The target was the thiosulfate sulfurtransferase GlpE from the Bacteroidota/Chlorobiota group.

Target sequence: MPKTFHELCDEVKVNVSECSVADVMDMIKNKEDFIMIDIREESEFKKGNIVNSVHLGKGILERDIHLLADSHDKKLVLYCGGGYRSILSADNLRKMGYTNVHSMIGGWKGWNASGGEINGEF

Starting minibinder sequence: MLSAAEFRRELRELYATLQRLLREHHRQGGDDGNVPLQRAIIMTNRLAHRTAREAVAAQEREEAARQ

Backbone model:
Amino acid sequence: MPKTFHELCDEVKVNVSECSVADVMDMIKNKEDFIMIDIREESEFKKGNIVNSVHLGKGILERDIHLLADSHDKKLVLYCGGGYRSILSADNLRKMGYTNVHSMIGGWKGWNASGGEINGEF
Amino acid sequence: MLSAAEFRRELRELYATLQRLLREHHRQGGDDGNVPLQRAIIMTNRLAHRTAREAVAAQEREEAARQ
Repeated sequence: MPKTFHELCDEVKVNVSECSVADVMDMIKNKEDFIMIDIREESEFKKGNIVNSVHLGKGILERDIHLLADSHDKKLVLYCGGGYRSILSADNLRKMGYTNVHSMIGGWKGWNASGGEINGEF
Repeated sequence: MLSAAEFRRELRELYATLQRLLREHHRQGGDDGNVPLQRAIIMTNRLAHRTAREAVAAQEREEAARQ
């Protein structure tokens, strides 16, 4: 049977570490060493993004992640619009041997709803 | 000693540079043959993360000083 996008994400999610927006805000407050990656399309990033995130789109993430993560145990937090696309991306990085990858629940929408600091459109 | 606002300004410039370099890497086809470009991305990313921690530390010092 073909799978829907939602069904695929639910299946993959069991292998993926997730974190809340509050967890990420705590990481920042505690000065933790991690990289926050916006995996959305460039047009989405340009309309608004999380302060101190780097854009590395889902379509090139696996090719270029080594430029940002200097070891396979580097803490990575991936976000997308709503927290579903990033589950698939985190699973792909896990398959590549990245051991400390987290998908942020709620993504960009959740960050905004919690009053997180953002960059506006540019 | 830089203020929190000054560190945040430096940080915005670093992330802008990092993003521009990543876009250039992609524009060149995303291969790893341009070693200077790769090194620039890696070093800019490291500096951005260090500067982010300095900005938080500066903010904490300024808040404590206002007590």

All structures and effects described here were predicted computationally and assessed at the binding interface, not measured.

The first variant combined Q38F and N45V in the binder's second helix. Q38 had rested against target L67, while N45 touched target L68 and hydrogen-bonded to its backbone. Compared with the starting design, the pair was predicted to reduce affinity greatly. No reliable binding arrangement emerged. Added bulk or the missing hydrogen bond could have been responsible, but the two were not separated.

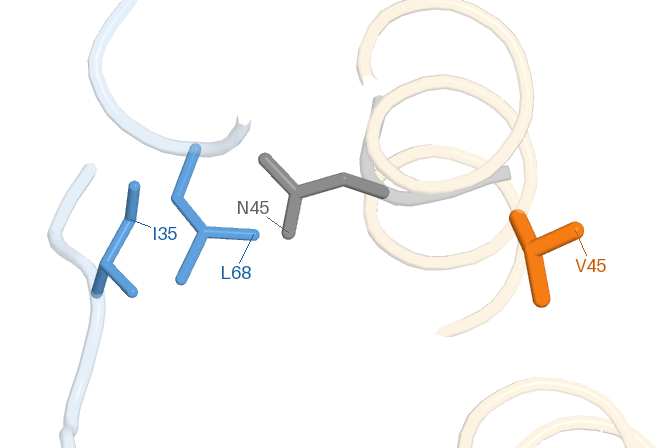
N45V overlaid on the earlier design's pose, with the old side chain gray, the new one orange, and target I35 and L68 blue. In every panel, a dashed line is a polar contact in that particular model; the text counts only contacts that most of the models share.

G30D replaced a binder loop glycine that only grazed target R63 and D64. Carrying it, the binder formed a much weaker predicted interaction than the starting design. Its position on the target was uncertain; the loop may need glycine's small size or backbone flexibility.

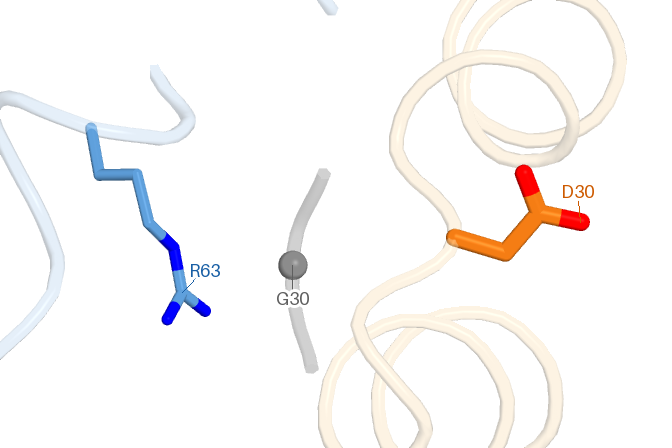
G30D near target R63, overlaid on the earlier design's pose.

Q38V shortened the binder side chain lying against target L67. This variant's modelled grip was tighter than before, and it became the best design so far. Valine kept the L67 contact, although binder H25 lost its hydrogen bond to target D64. A compact nonpolar group probably suited the leucine better than a flexible, polar glutamine.

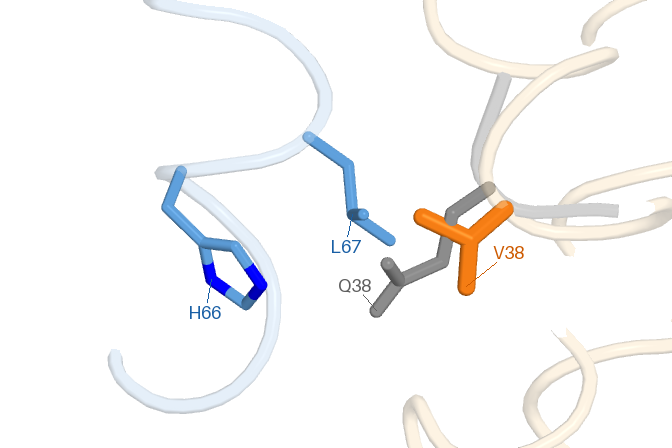
Q38V beside target H66 and L67.

L11F enlarged a residue in the binder's first helix that touched target N52. Relative to the best design so far, it was predicted to lower affinity sharply. The complex could not be modelled with confidence, perhaps because the ring was too large for the space beside N52.

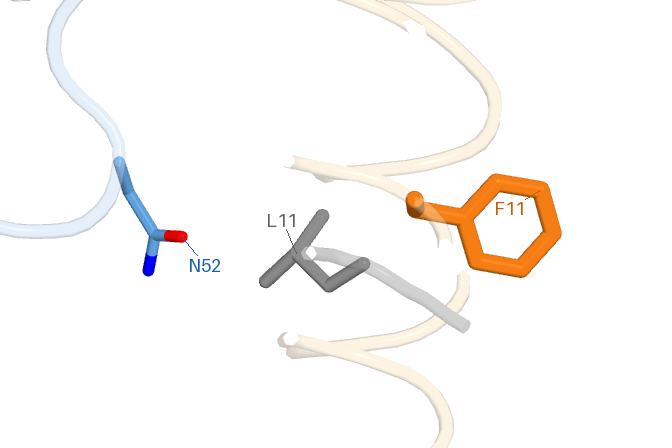
L11F near target N52, overlaid on the earlier design's pose.

L22N, also in the first helix, replaced a leucine in marginal contact with target V54, H55, L67 and L68. The resulting interaction was computed to be far weaker than that of the best design so far. No dependable placement was found. Asparagine was plausibly too polar for these largely hydrophobic surroundings.

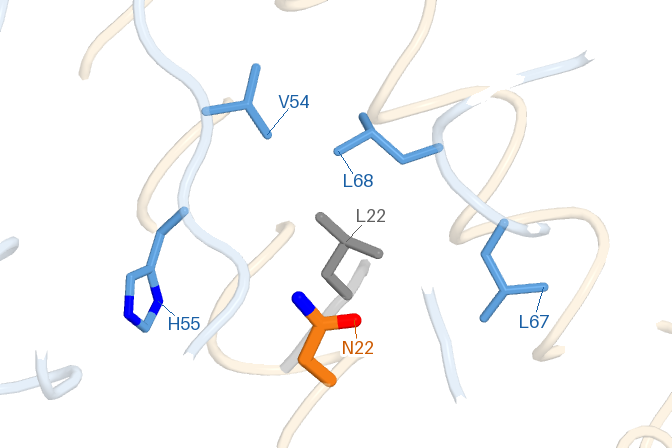
L22N with target V54, H55, L67 and L68.

Q19S removed a binder glutamine that lay against target F45 and H55 and hydrogen-bonded to the H55 backbone. The variant's predicted grip was much looser than before. Its contacts could not be assigned, but serine was probably too short to reach the backbone or cover the two rings.

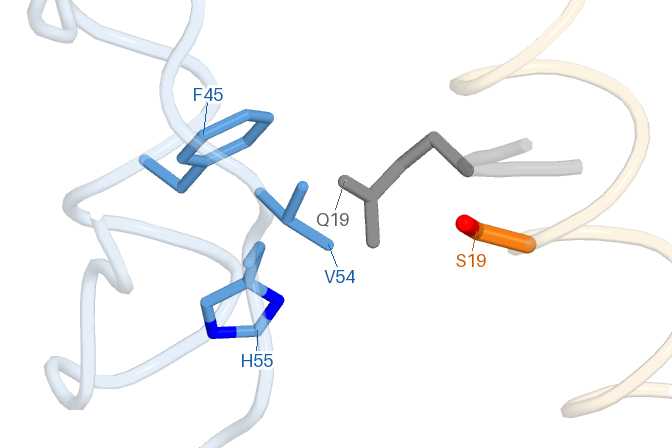
Q19S near target F45, V54 and H55, overlaid on the earlier design's pose.

E60S replaced the second-helix glutamate that formed a salt bridge with target K31. It was predicted to reduce affinity greatly compared with the best design so far. The binder had no well-defined position, suggesting that a small neutral residue could not secure this end of the helix.

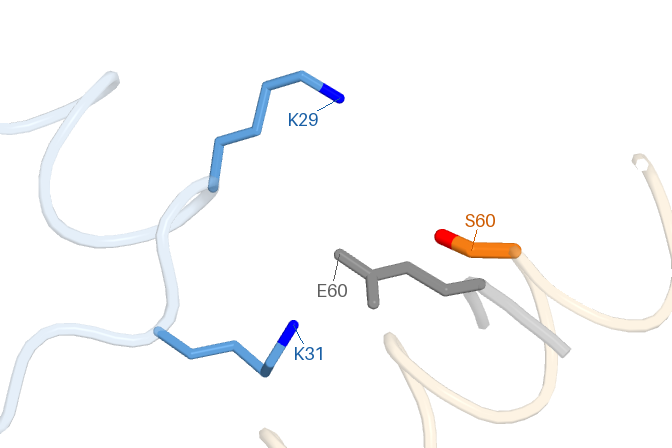
E60S near target K29 and K31, overlaid on the earlier design's pose.

V38I and E60R together altered the binder valine touching target L67 and the glutamate paired with target K31. With both, the binder formed a weaker modelled interaction than the best design so far. I38 still touched L67, while R60 hydrogen-bonded to the target K29 backbone and lay against K31. Binder H25 regained its bond to target D64, and binder Y15 lost contact with target S53. Repulsion between R60 and K31 may have outweighed the added bonds, although isoleucine could also have contributed.

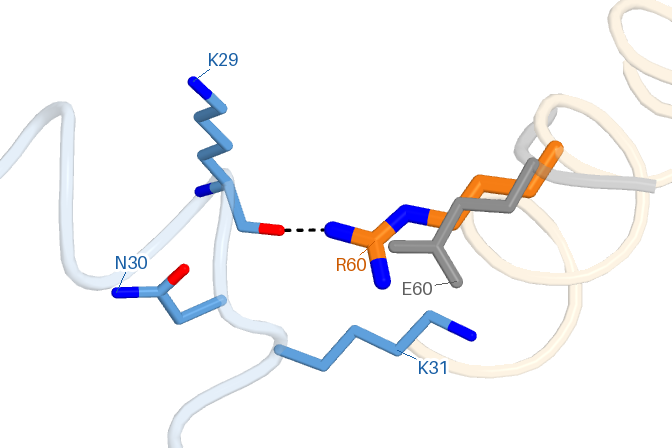
E60R with target K29, N30 and K31.

G30W put a large aromatic residue in place of the loop glycine at the edge of target R63 and D64. The variant's computed grip was far looser than before. As with aspartate, no trustworthy complex was obtained, consistent with a loop that accommodates side chains poorly.

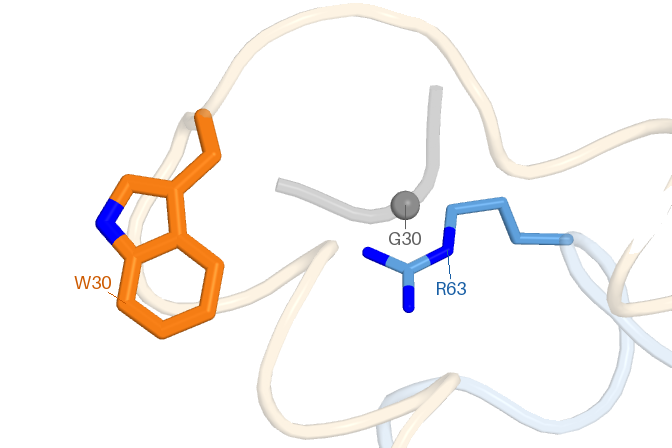
G30W near target R63, overlaid on the earlier design's pose.

M43E and H49Q were combined in the binder's second helix. M43 had no persistent target contact, whereas H49 touched target I35 and hydrogen-bonded to the target F34 backbone. The pair was predicted to enhance affinity and was carried forward with Q38V. Q49 kept the I35 contact without the hydrogen bond, and E43 had no regular partner on the target. Binder R46 gained a salt bridge with target D70, while binder L18 lost contact with target L68. The bridge may have helped, but neither replacement could be credited alone.

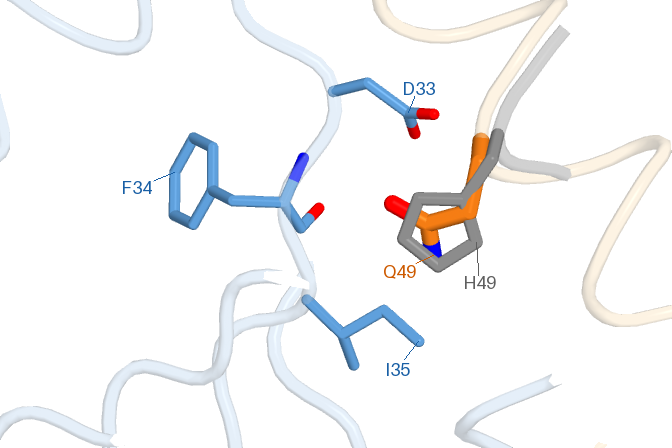
H49Q with target D33, F34 and I35.

E60D shortened the acidic binder residue paired with target K31. The predicted interaction roughly matched that of the best design so far, which kept its glutamate. Aspartate preserved the salt bridge, suggesting that negative charge mattered more than exact length.

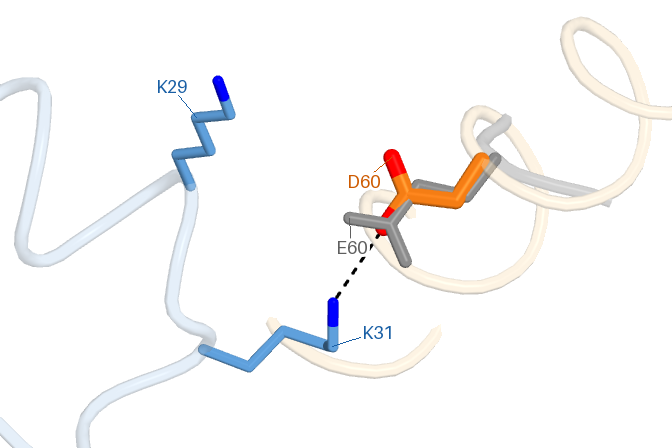
E60D beside target K29 and K31.

L11F and V56I enlarged binder residues that touched target N52 and K31, respectively. This variant's modelled grip was much looser than before, and its binding arrangement was unresolved. L11F had behaved similarly alone and may have accounted for the loss, leaving the effect of V56I unknown.

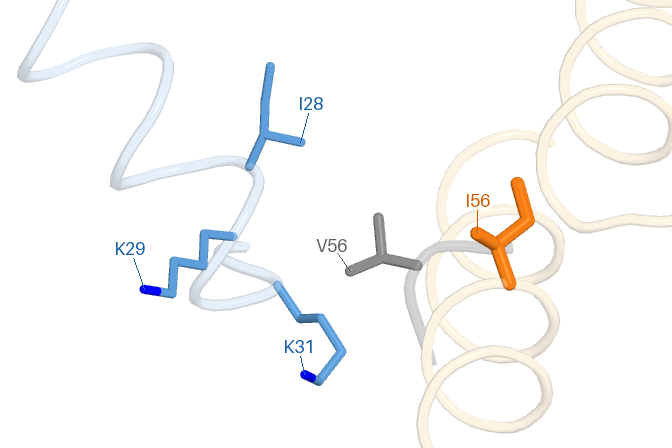
V56I near target I28, K29 and K31, overlaid on the earlier design's pose.

Y15F removed the hydroxyl from a binder tyrosine that lay across target N52, S53 and V54 and hydrogen-bonded to the N52 backbone. It was predicted to leave affinity about unchanged and was not retained. Phenylalanine covered the same residues without the hydrogen bond, while binder L11 lost contact with N52. The ring therefore seemed to matter more than its hydroxyl.

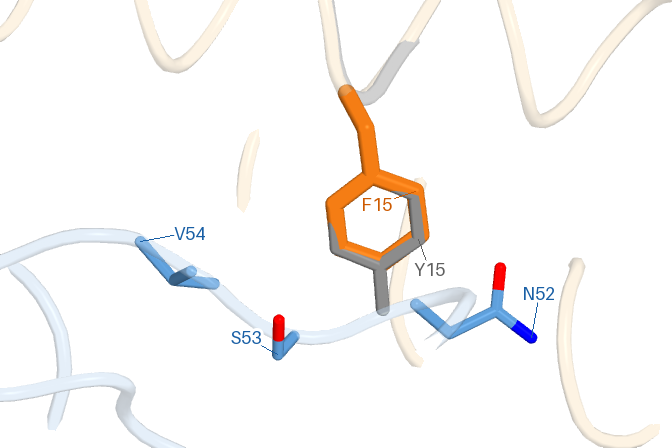
Y15F with target N52, S53 and V54.

G30Q introduced a flexible, neutral side chain where the binder's glycine had skimmed target R63 and D64. Carrying it, the binder formed a weaker computed interaction than the best design so far. Q30 touched both residues and hydrogen-bonded to D64, but binder H26 lost its hydrogen bond to R63. The new contacts apparently did not make up for disturbing the loop's surroundings.

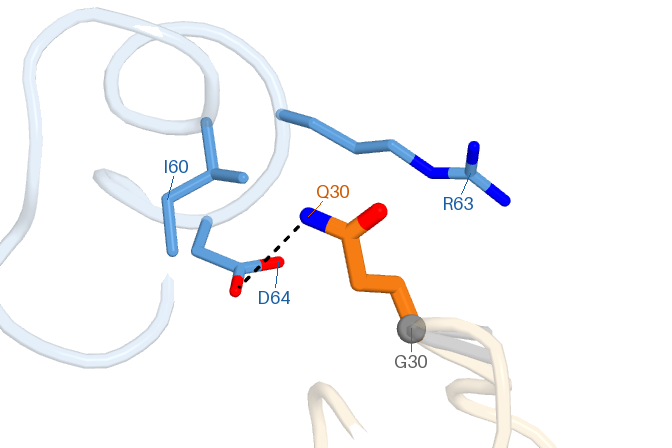
G30Q with target I60, R63 and D64.

L11A trimmed the binder leucine resting against target N52. The variant's predicted grip was tighter than before, and it became the best design so far. Alanine scarcely reached N52, but binder A52 now contacted that residue, and binder Q19 gained contact with target V54. Less bulk may have let the helices settle closer to the target, which would also fit the losses with phenylalanine.

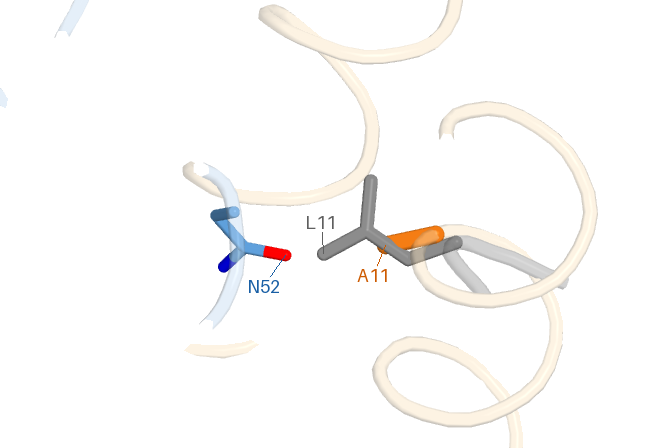
L11A beside target N52.

N45Y and E60R replaced the binder asparagine bonded to the target L68 backbone and the glutamate paired with target K31. Together they were predicted to reduce affinity greatly relative to the best design so far. Y45 touched target I35, V54 and L68 but lacked the backbone bond. R60 touched target K29 and bonded to its backbone, bringing positive charge near K31. Binder L22 reached target L56 and binder Q49 bonded to the target F34 backbone. However, binder Y15 lost its bond to target N52 and its contact with S53, and binder Q19 lost contact with target V54. Crowding, the missing bonds and charge repulsion may all have contributed.

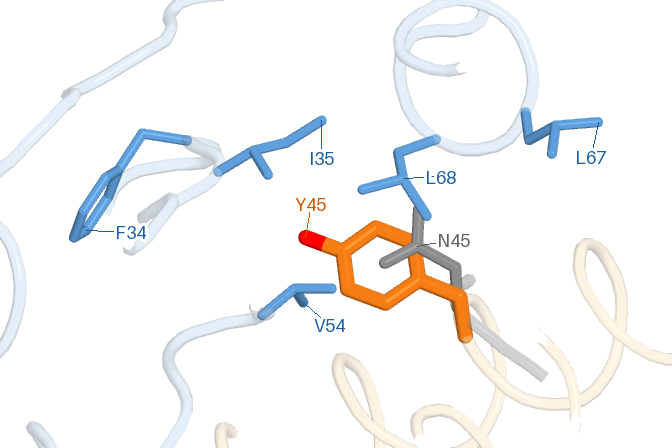
N45Y with target F34, I35, V54, L67 and L68.

The best design overall carried L11A, Q38V, M43E and H49Q, and was predicted to bind far more strongly than the starting design.

Final sequence: MLSAAEFRREARELYATLQRLLREHHRQGGDDGNVPLVRAIIETNRLAQRTAREAVAAQEREEAARQ

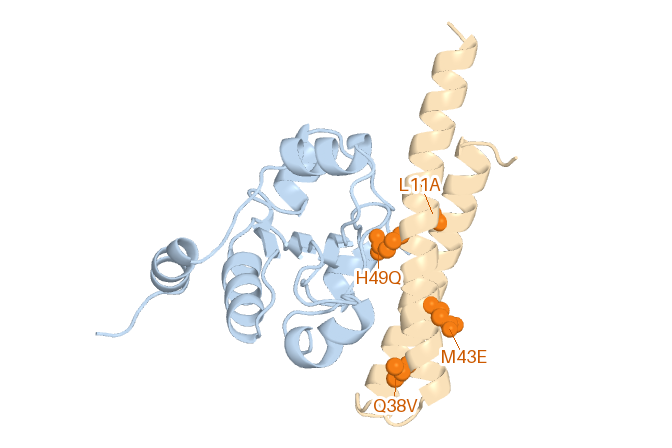
The final complex, with the target pale blue, the binder pale orange, and side chains differing from the start shown as orange spheres.

The predictions favored a binder that covered target L67 with aliphatic side chains at V38, I41 and I42, supported by leucines at 18 and 22 near target V54 and L68. In the first helix, they favored a small residue at 11, an aromatic ring at 15 across target N52 to V54, and glutamine at 19 to reach the target H55 backbone. Binder H26 and D32 supplied hydrogen bonds to target R63 and H66, though neither was varied, and glycine was the preferred residue between them at 30.

Along the second helix, the preferred design had N45 bonded to the target L68 backbone, Q49 against target I35, and glutamate at 43, although these positions were only changed in paired replacements. Complementary charges completed the interface, with binder R53 facing target D33 and either acidic residue at 60 facing target K31. The predictions argued against bulk at 11, a short side chain at 19, a polar residue at 22, replacing glycine at 30, and removing the negative charge at 60. Less certainly, they also disfavored an aromatic ring at 38 and the loss of asparagine at 45.